# Designing a minibinder for a host attachment protein

The target is a host attachment protein from Pseudomonadota.

Target sequence: MIMTNAMWIVVANQAVSRIFETRNPSGEIVEKTAAIHPASRLREKDLVSDAPGRTYDRFGAGRHRADPASSQHAREAASFANEIAATLKEGVARGEVGTLILVAPAAFLGQLRGKLDADTLCHVTLELGKDLVHLNADEIRSRLPEFLPRH

Starting binder: SPSGKLDVKFKERKDAEKFFDFLVEEVPGIEEILIAKKGKREFVVTVYMSDKKLFQNTMPKKIEKFEEIMQ

All structures and binding outcomes here are computer predictions, not measurements.

## The face of the first helix

The binder's F20, on its first helix, rests against the target's A106 and L109. Is the F20T candidate a weaker or stronger partner for the target?

Result: Much weaker, by prediction, and the starting design remains the running best. The model cannot place this candidate reliably. Threonine is small and partly polar, so it probably cannot cover the hydrophobic patch that the phenyl ring occupies.

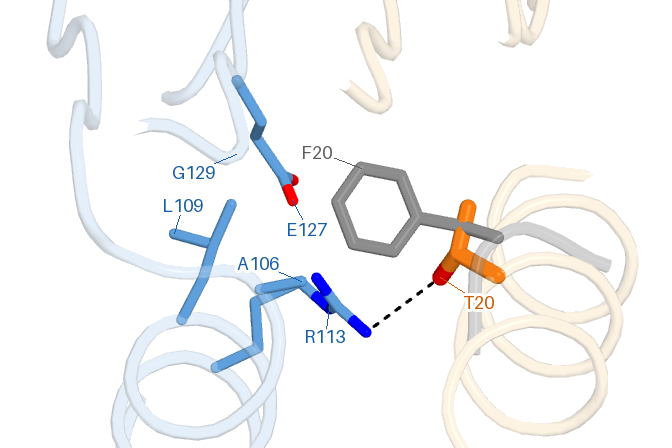
F20T, with the old side chain in gray, the new one in orange, and the target's A106, L109, R113, E127 and G129 in blue. Only one of the repeated predictions is pictured each time, with dashes for its possible hydrogen bonds; the discussion ignores those that don't recur across predictions.

The next candidate combines F20V at that same patch with L34M and A36S on the binder's second strand. L34 lies against the target's L128, while A36 only grazes its T125 and L126. How does this combination affect affinity?

Result: Predicted affinity falls steeply, and no dependable bound structure emerges. The changes cannot be separated, though shrinking position 20 is a natural suspect after F20T.

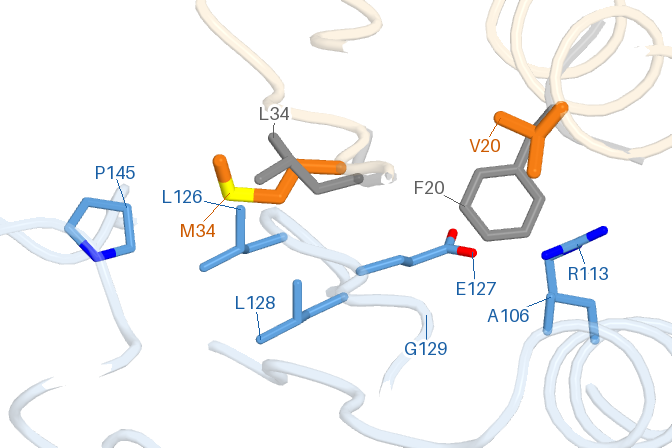
F20V and L34M, shown with target residues including A106, R113, L126 and L128.

The binder's R13, also on the first helix, hydrogen-bonds to the target's backbone at L121 and V124, leans on L121 and forms a salt bridge with E127. Could R13I boost binding?

Result: No, it is predicted to reduce binding. Isoleucine only brushes the target's L121, V124 and E127. It seems to give up arginine's polar contacts without supplying close packing in return.

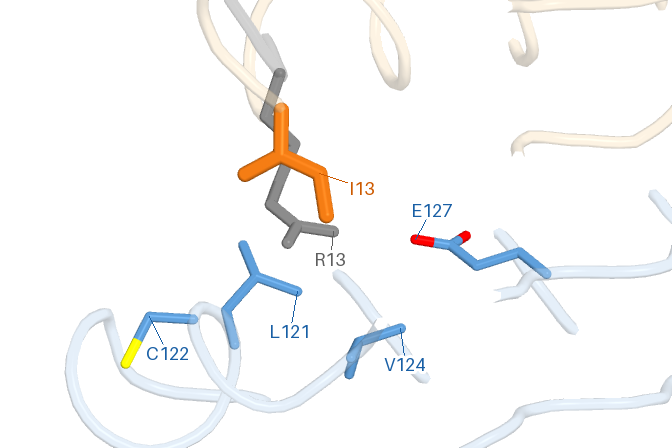
R13I beside the target's L121, C122, V124 and E127.

F20W enlarges the binder's ring that sits on the target's A106 and L109. Is this a neutral change as far as binding goes?

Result: No, it is predicted to be beneficial, and this candidate becomes the running best. W20 keeps both contacts, reaches the target's R113, E127 and G129, and hydrogen-bonds to the backbone of A106. The binder's V24 also gains contact with the target's A107. Tryptophan probably suits this site because it offers both a broader surface and a ring NH that can donate a hydrogen bond.

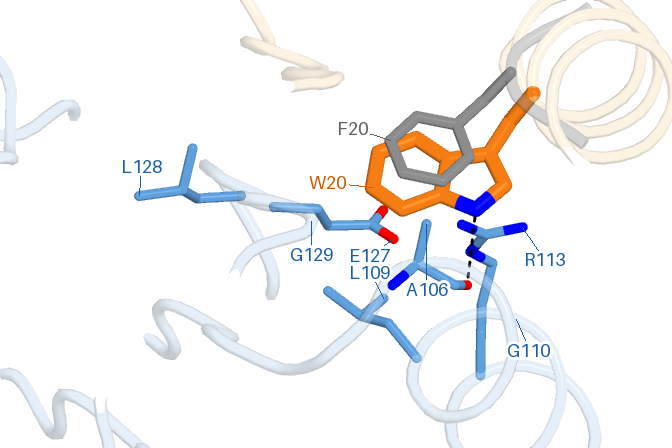
F20W among target residues including A106, L109, R113, E127 and G129.

## The paired strands

The binder's I33 pairs with the target's G129 through a backbone hydrogen bond. What is the likely effect of I33V, which trims one carbon from the side chain?

Result: A loss in predicted binding. The backbone bond survives, so the contacts do not explain the loss. Perhaps the fuller side chain helps hold the binder's strand in position against its own helix.

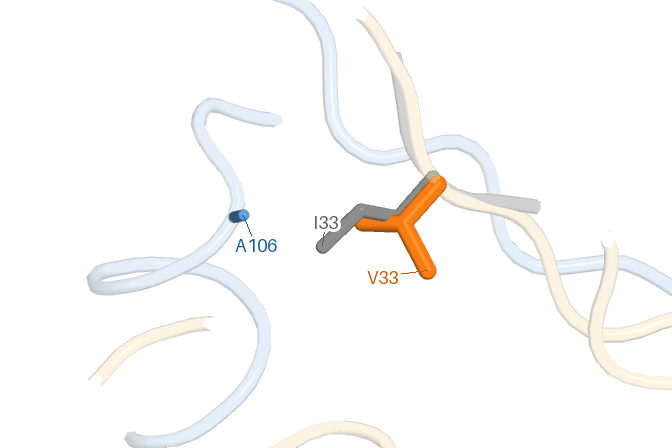
I33V, shown with the target's A106.

Next door, the binder's L34 touches the target's L126 and L128 in the running best. Does L34M, now made alone, give a weaker or stronger partner?

Result: Stronger, the model suggests, and M34 joins W20 in the running best. Methionine contacts the target's L126 but no longer L128, so added contacts are not the explanation. Its flexible, unbranched chain may simply fit this hydrophobic surface more comfortably. Its earlier appearance beside F20V and A36S shows how a group can hide a useful change.

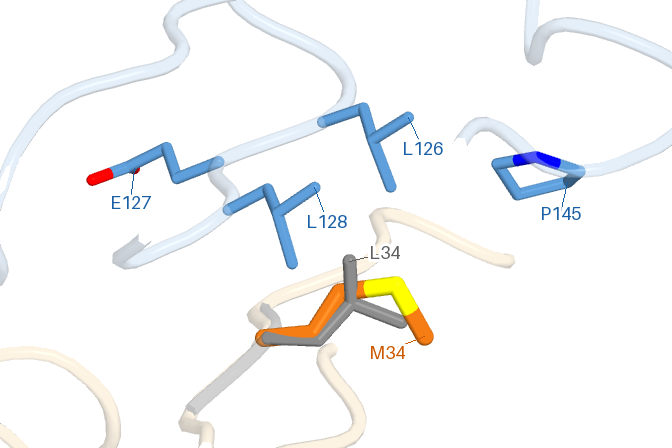
L34M near the target's L126, E127, L128 and P145.

## Around the target's R113 and E127

The binder's E17 lies against the target's positive R113, but also close to its negative E127. What does reversing the charge with E17K do to affinity?

Result: Computed affinity decreases sharply. K17 still touches the target's R113, but the binder's D21 loses its salt bridge to that arginine, and W20 loses contact with the target's L128. A positive charge beside R113 plausibly disturbs the surrounding interactions.

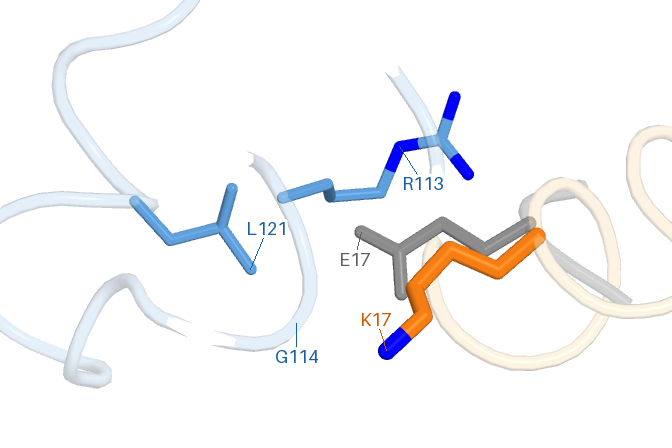
E17K beside the target's R113, G114 and L121.

Another candidate makes R13K, M34Q, A36N and K37N together. Beforehand, the binder's R13 engages the target's L121, V124 and E127, M34 rests on the target's L126, A36 makes only glancing contact, and K37 has both a backbone bond and packing with the target's T125. Could this set strengthen binding?

Result: No, binding is expected to weaken greatly. K13 retains only the hydrogen bond to the target's L121, and W20 again loses the target's L128. Along the strand, Q34 moves to the target's L128, N36 meets its L126, and N37 preserves the contacts with its T125. The thinner network at position 13 may contribute, but no single change is isolated.

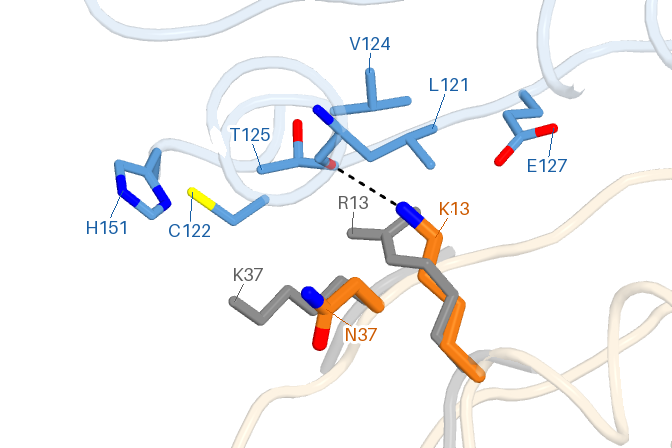
R13K and K37N, shown with target residues including L121, V124, T125 and E127.

R13E puts an acid where the binder's arginine bonds to the target's backbone and pairs with its E127. Is that neutral for binding?

Result: No, it is predicted to be strongly detrimental. Arginine's contacts disappear, and E13 sits near the like-charged E127 of the target. The binder shifts, its E31 gaining a backbone hydrogen bond to the target's K130 while its W20 leaves the target's L128. Charge repulsion may explain why this costs more than R13I did.

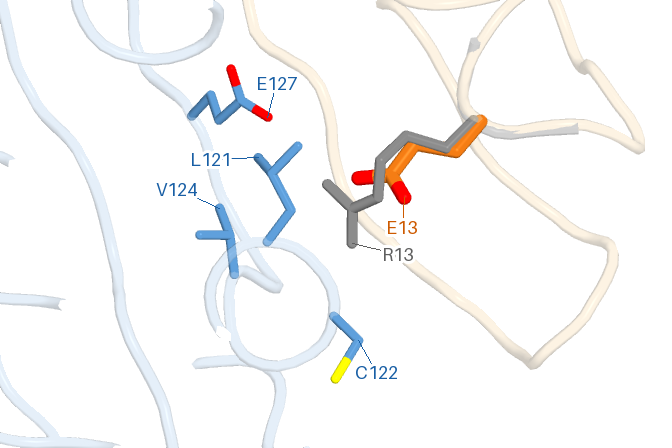
R13E near the target's L121, C122, V124 and E127.

## The binder's sheet and the target's L126

Consider L6V, A36M and F43W, on the binder's first, second and third strands. L6 and F43 have no lasting contact with the target, and A36 just skims the target's T125 and L126. What is their likely joint effect?

Result: A predicted gain in binding, and all three enter the running best. M36 settles against the target's L126 and P145, W43 lightly touches its V124, and V6 stays out of contact. The binder's R13 also now packs against the target's V124. Methionine's longer hydrophobic reach is an appealing explanation, but the credit belongs to the group.

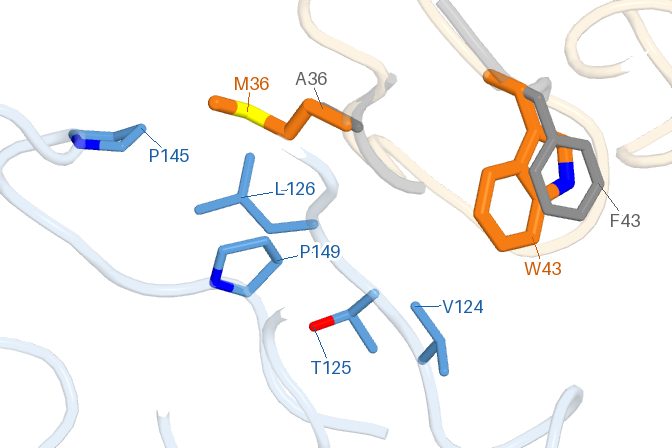
A36M and F43W with the target's V124, T125, L126, P145 and P149.

The binder's M34 now touches both L126 and P145 on the target. Is the M34E candidate a weaker or stronger partner?

Result: Weaker, according to the prediction. E34 keeps the target's L126 but loses P145, and the binder's E17 loses a salt bridge to the target's R113. A charged carboxylate is probably a poor match for these nonpolar neighbors.

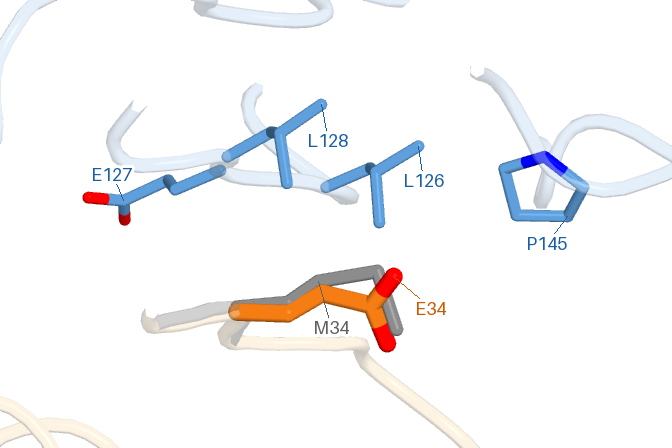
M34E, with the old binder laid onto the new pose, near the target's L126, E127, L128 and P145.

V6L, W20F, M36A and W43F restore four of the binder's starting residues. W20 currently spans the target's A106, L109, R113 and E127 through G129, and M36 covers its L126 and P145. W43 grazes the target's V124, while V6 has no steady partner there. How does affinity respond?

Result: Modelled affinity drops a long way. F20 reaches only the target's A106 and L109, without the hydrogen bond, while A36 and F43 make little or no contact. The binder's R13, V24 and M34 also lose packing against the target's V124, A107 and P145, respectively. This agrees with the earlier gains, without showing how much each reversal costs.

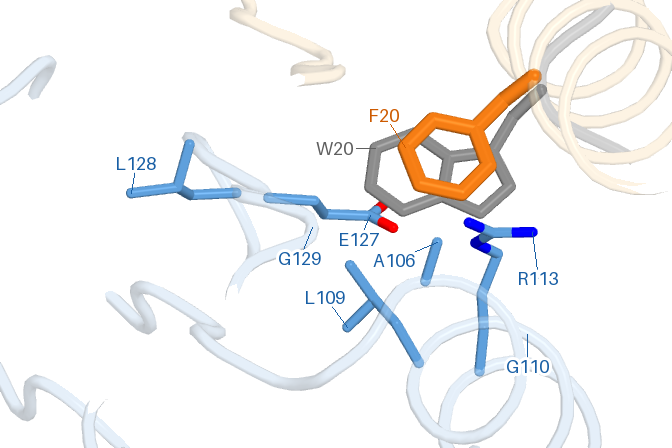
W20F among target residues including A106, L109, R113, E127 and L128.

## Along the first helix

R13Y, V24F and I33Q come together in the next candidate. The binder's R13 holds the target's L121, V124 and E127, V24 sits against the target's A106 and A107, and I33 bonds through its backbone to the target's G129. Could these changes improve binding?

Result: No, predicted binding is far poorer, and the model finds no convincing way to dock the candidate. Crowding at position 24 or polarity at position 33 could be involved, as could losing arginine, but there are no reliable contacts to decide among them.

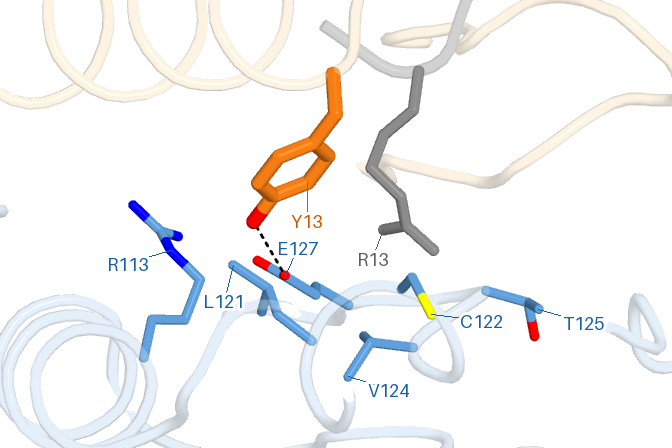
R13Y, shown with target residues including R113, L121, V124 and E127.

Now take R13Q, E17G, E25P and Y48I. The binder's R13 has the contacts just described, and E17 forms a salt bridge with the target's R113 while lying near its E127. Neither E25 on the binder's helix nor Y48 on its third strand steadily touches the target. Is this set neutral for binding?

Result: No, it is computed to be beneficial, and all four changes pass into the running best. Q13 keeps the hydrogen bonds to the target's L121 and V124 backbone, though not the salt bridge, and the backbone of G17 hydrogen-bonds to the target's R113. The binder's E31 gains a backbone bond to the target's K130, W43 meets the target's T125, and M34 loses the target's P145. Removing the acid at position 17 may ease repulsion from the target's E127 and make a positive charge at 13 less necessary, but none of these changes is tested alone.

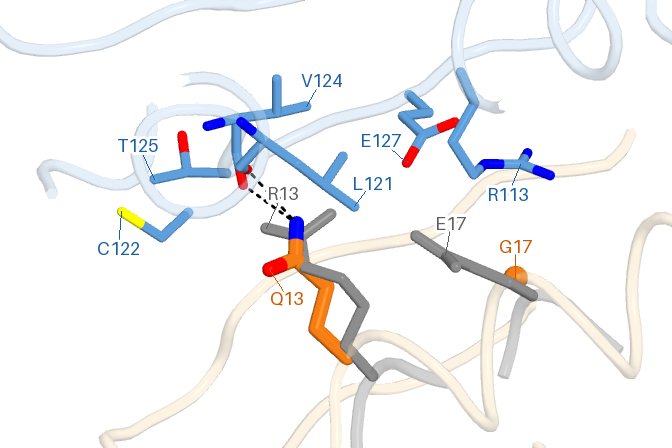
R13Q and E17G, shown with target residues including R113, L121, V124 and E127.

The binder's Q13 rests on the target's L121 and bonds to the backbone there and at V124. What is the likely effect of Q13F?

Result: No real change in predicted binding, so the running best keeps Q13. Phenylalanine loses the hydrogen bonds and instead lies against the target's R113, V124 and E127. In this setting, packing apparently can stand in for polar contacts.

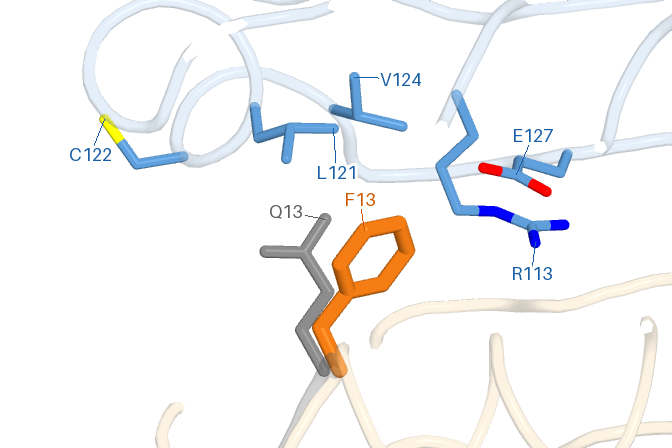
Q13F beside the target's R113, L121, C122, V124 and E127.

## Side chains of the second strand

I33N places a small polar side chain where the binder's backbone pairs with the target's G129. Is this candidate a weaker or stronger partner?

Result: Far weaker, the model predicts. As with valine, the backbone bond remains, leaving the loss unexplained by target contacts. Both outcomes fit the idea that this position needs hydrophobic bulk to support the binder's local shape.

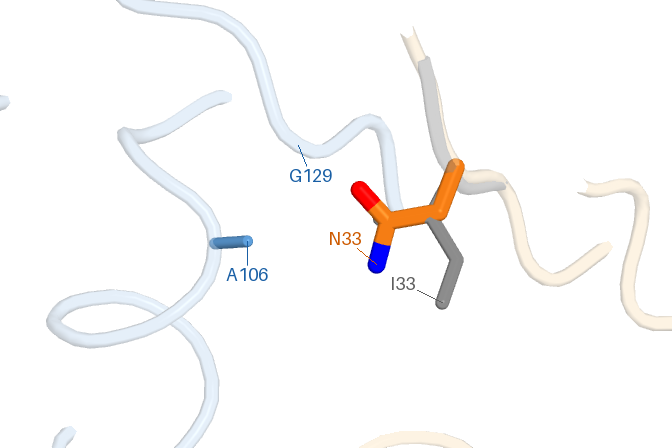
I33N, shown with the target's A106 and G129.

The binder's I35 pairs backbone to backbone with the target's E127 and also packs against it. What effect does I35M have on affinity?

Result: None is discernible in the prediction, and I35 stays. Methionine preserves both interactions, which suggests some tolerance for another hydrophobic side chain of similar size.

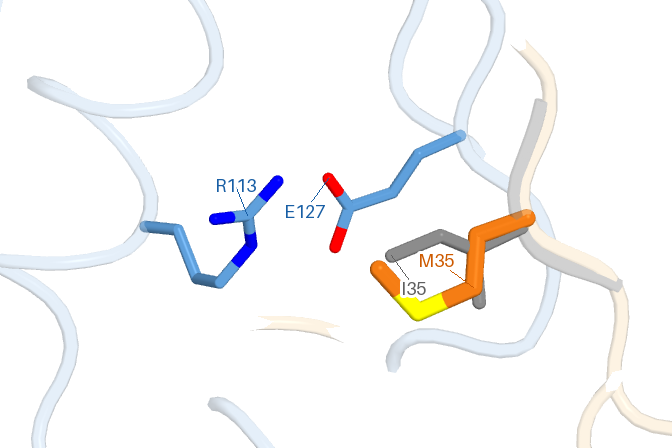
I35M near the target's R113 and E127.

## The whole interface

The best design overall carries L6V, R13Q, E17G, F20W, E25P, L34M, A36M, F43W and Y48I. It is predicted to bind far better than the starting design, and its interface is modelled with confidence.

Final binder: SPSGKVDVKFKEQKDAGKFWDFLVPEVPGIEEIMIMKKGKREWVVTVIMSDKKLFQNTMPKKIEKFEEIMQ

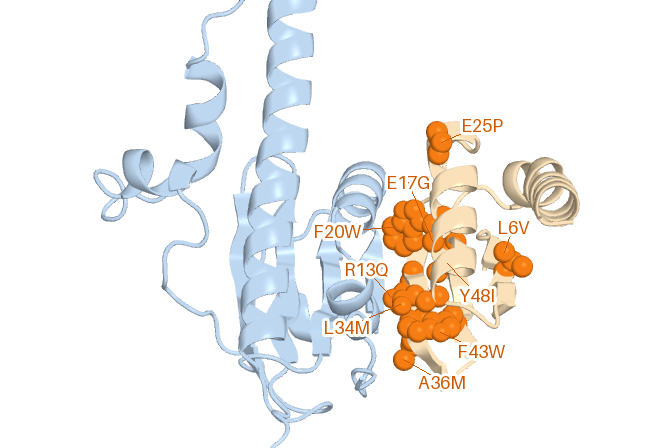
The final complex, with the target in pale blue, the binder in pale orange, and side chains that differ from the start as orange spheres.

The predictions favor a large aromatic side chain at binder position 20. Tryptophan does best among those tried, covering the target's A106 and L109, bonding to its backbone and reaching across to its strand. Nearby, the binder's V24 covers the target's A106 and A107, and D21 pairs with the target's R113, though neither is tested alone. Position 13 seems to need real engagement near the target's V124, through hydrogen bonds from arginine or glutamine or, alongside G17, through phenylalanine's packing.

They also favor a binder strand whose positions 33, 35 and 37 pair with the backbone of the target's G129, E127 and T125. On that strand, isoleucine is preferred at 33 and methionine at 34, while either serves at 35. Methionine at 36 reaches the target's L126, P145 and P149, but like glycine at 17 and tryptophan at 43, it is supported only as part of a group.

The predictions argue against a small residue at binder position 20, a smaller or polar one at 33, isoleucine at 13, an acid at 13 or 34, and a positive charge at 17 beside the target's R113.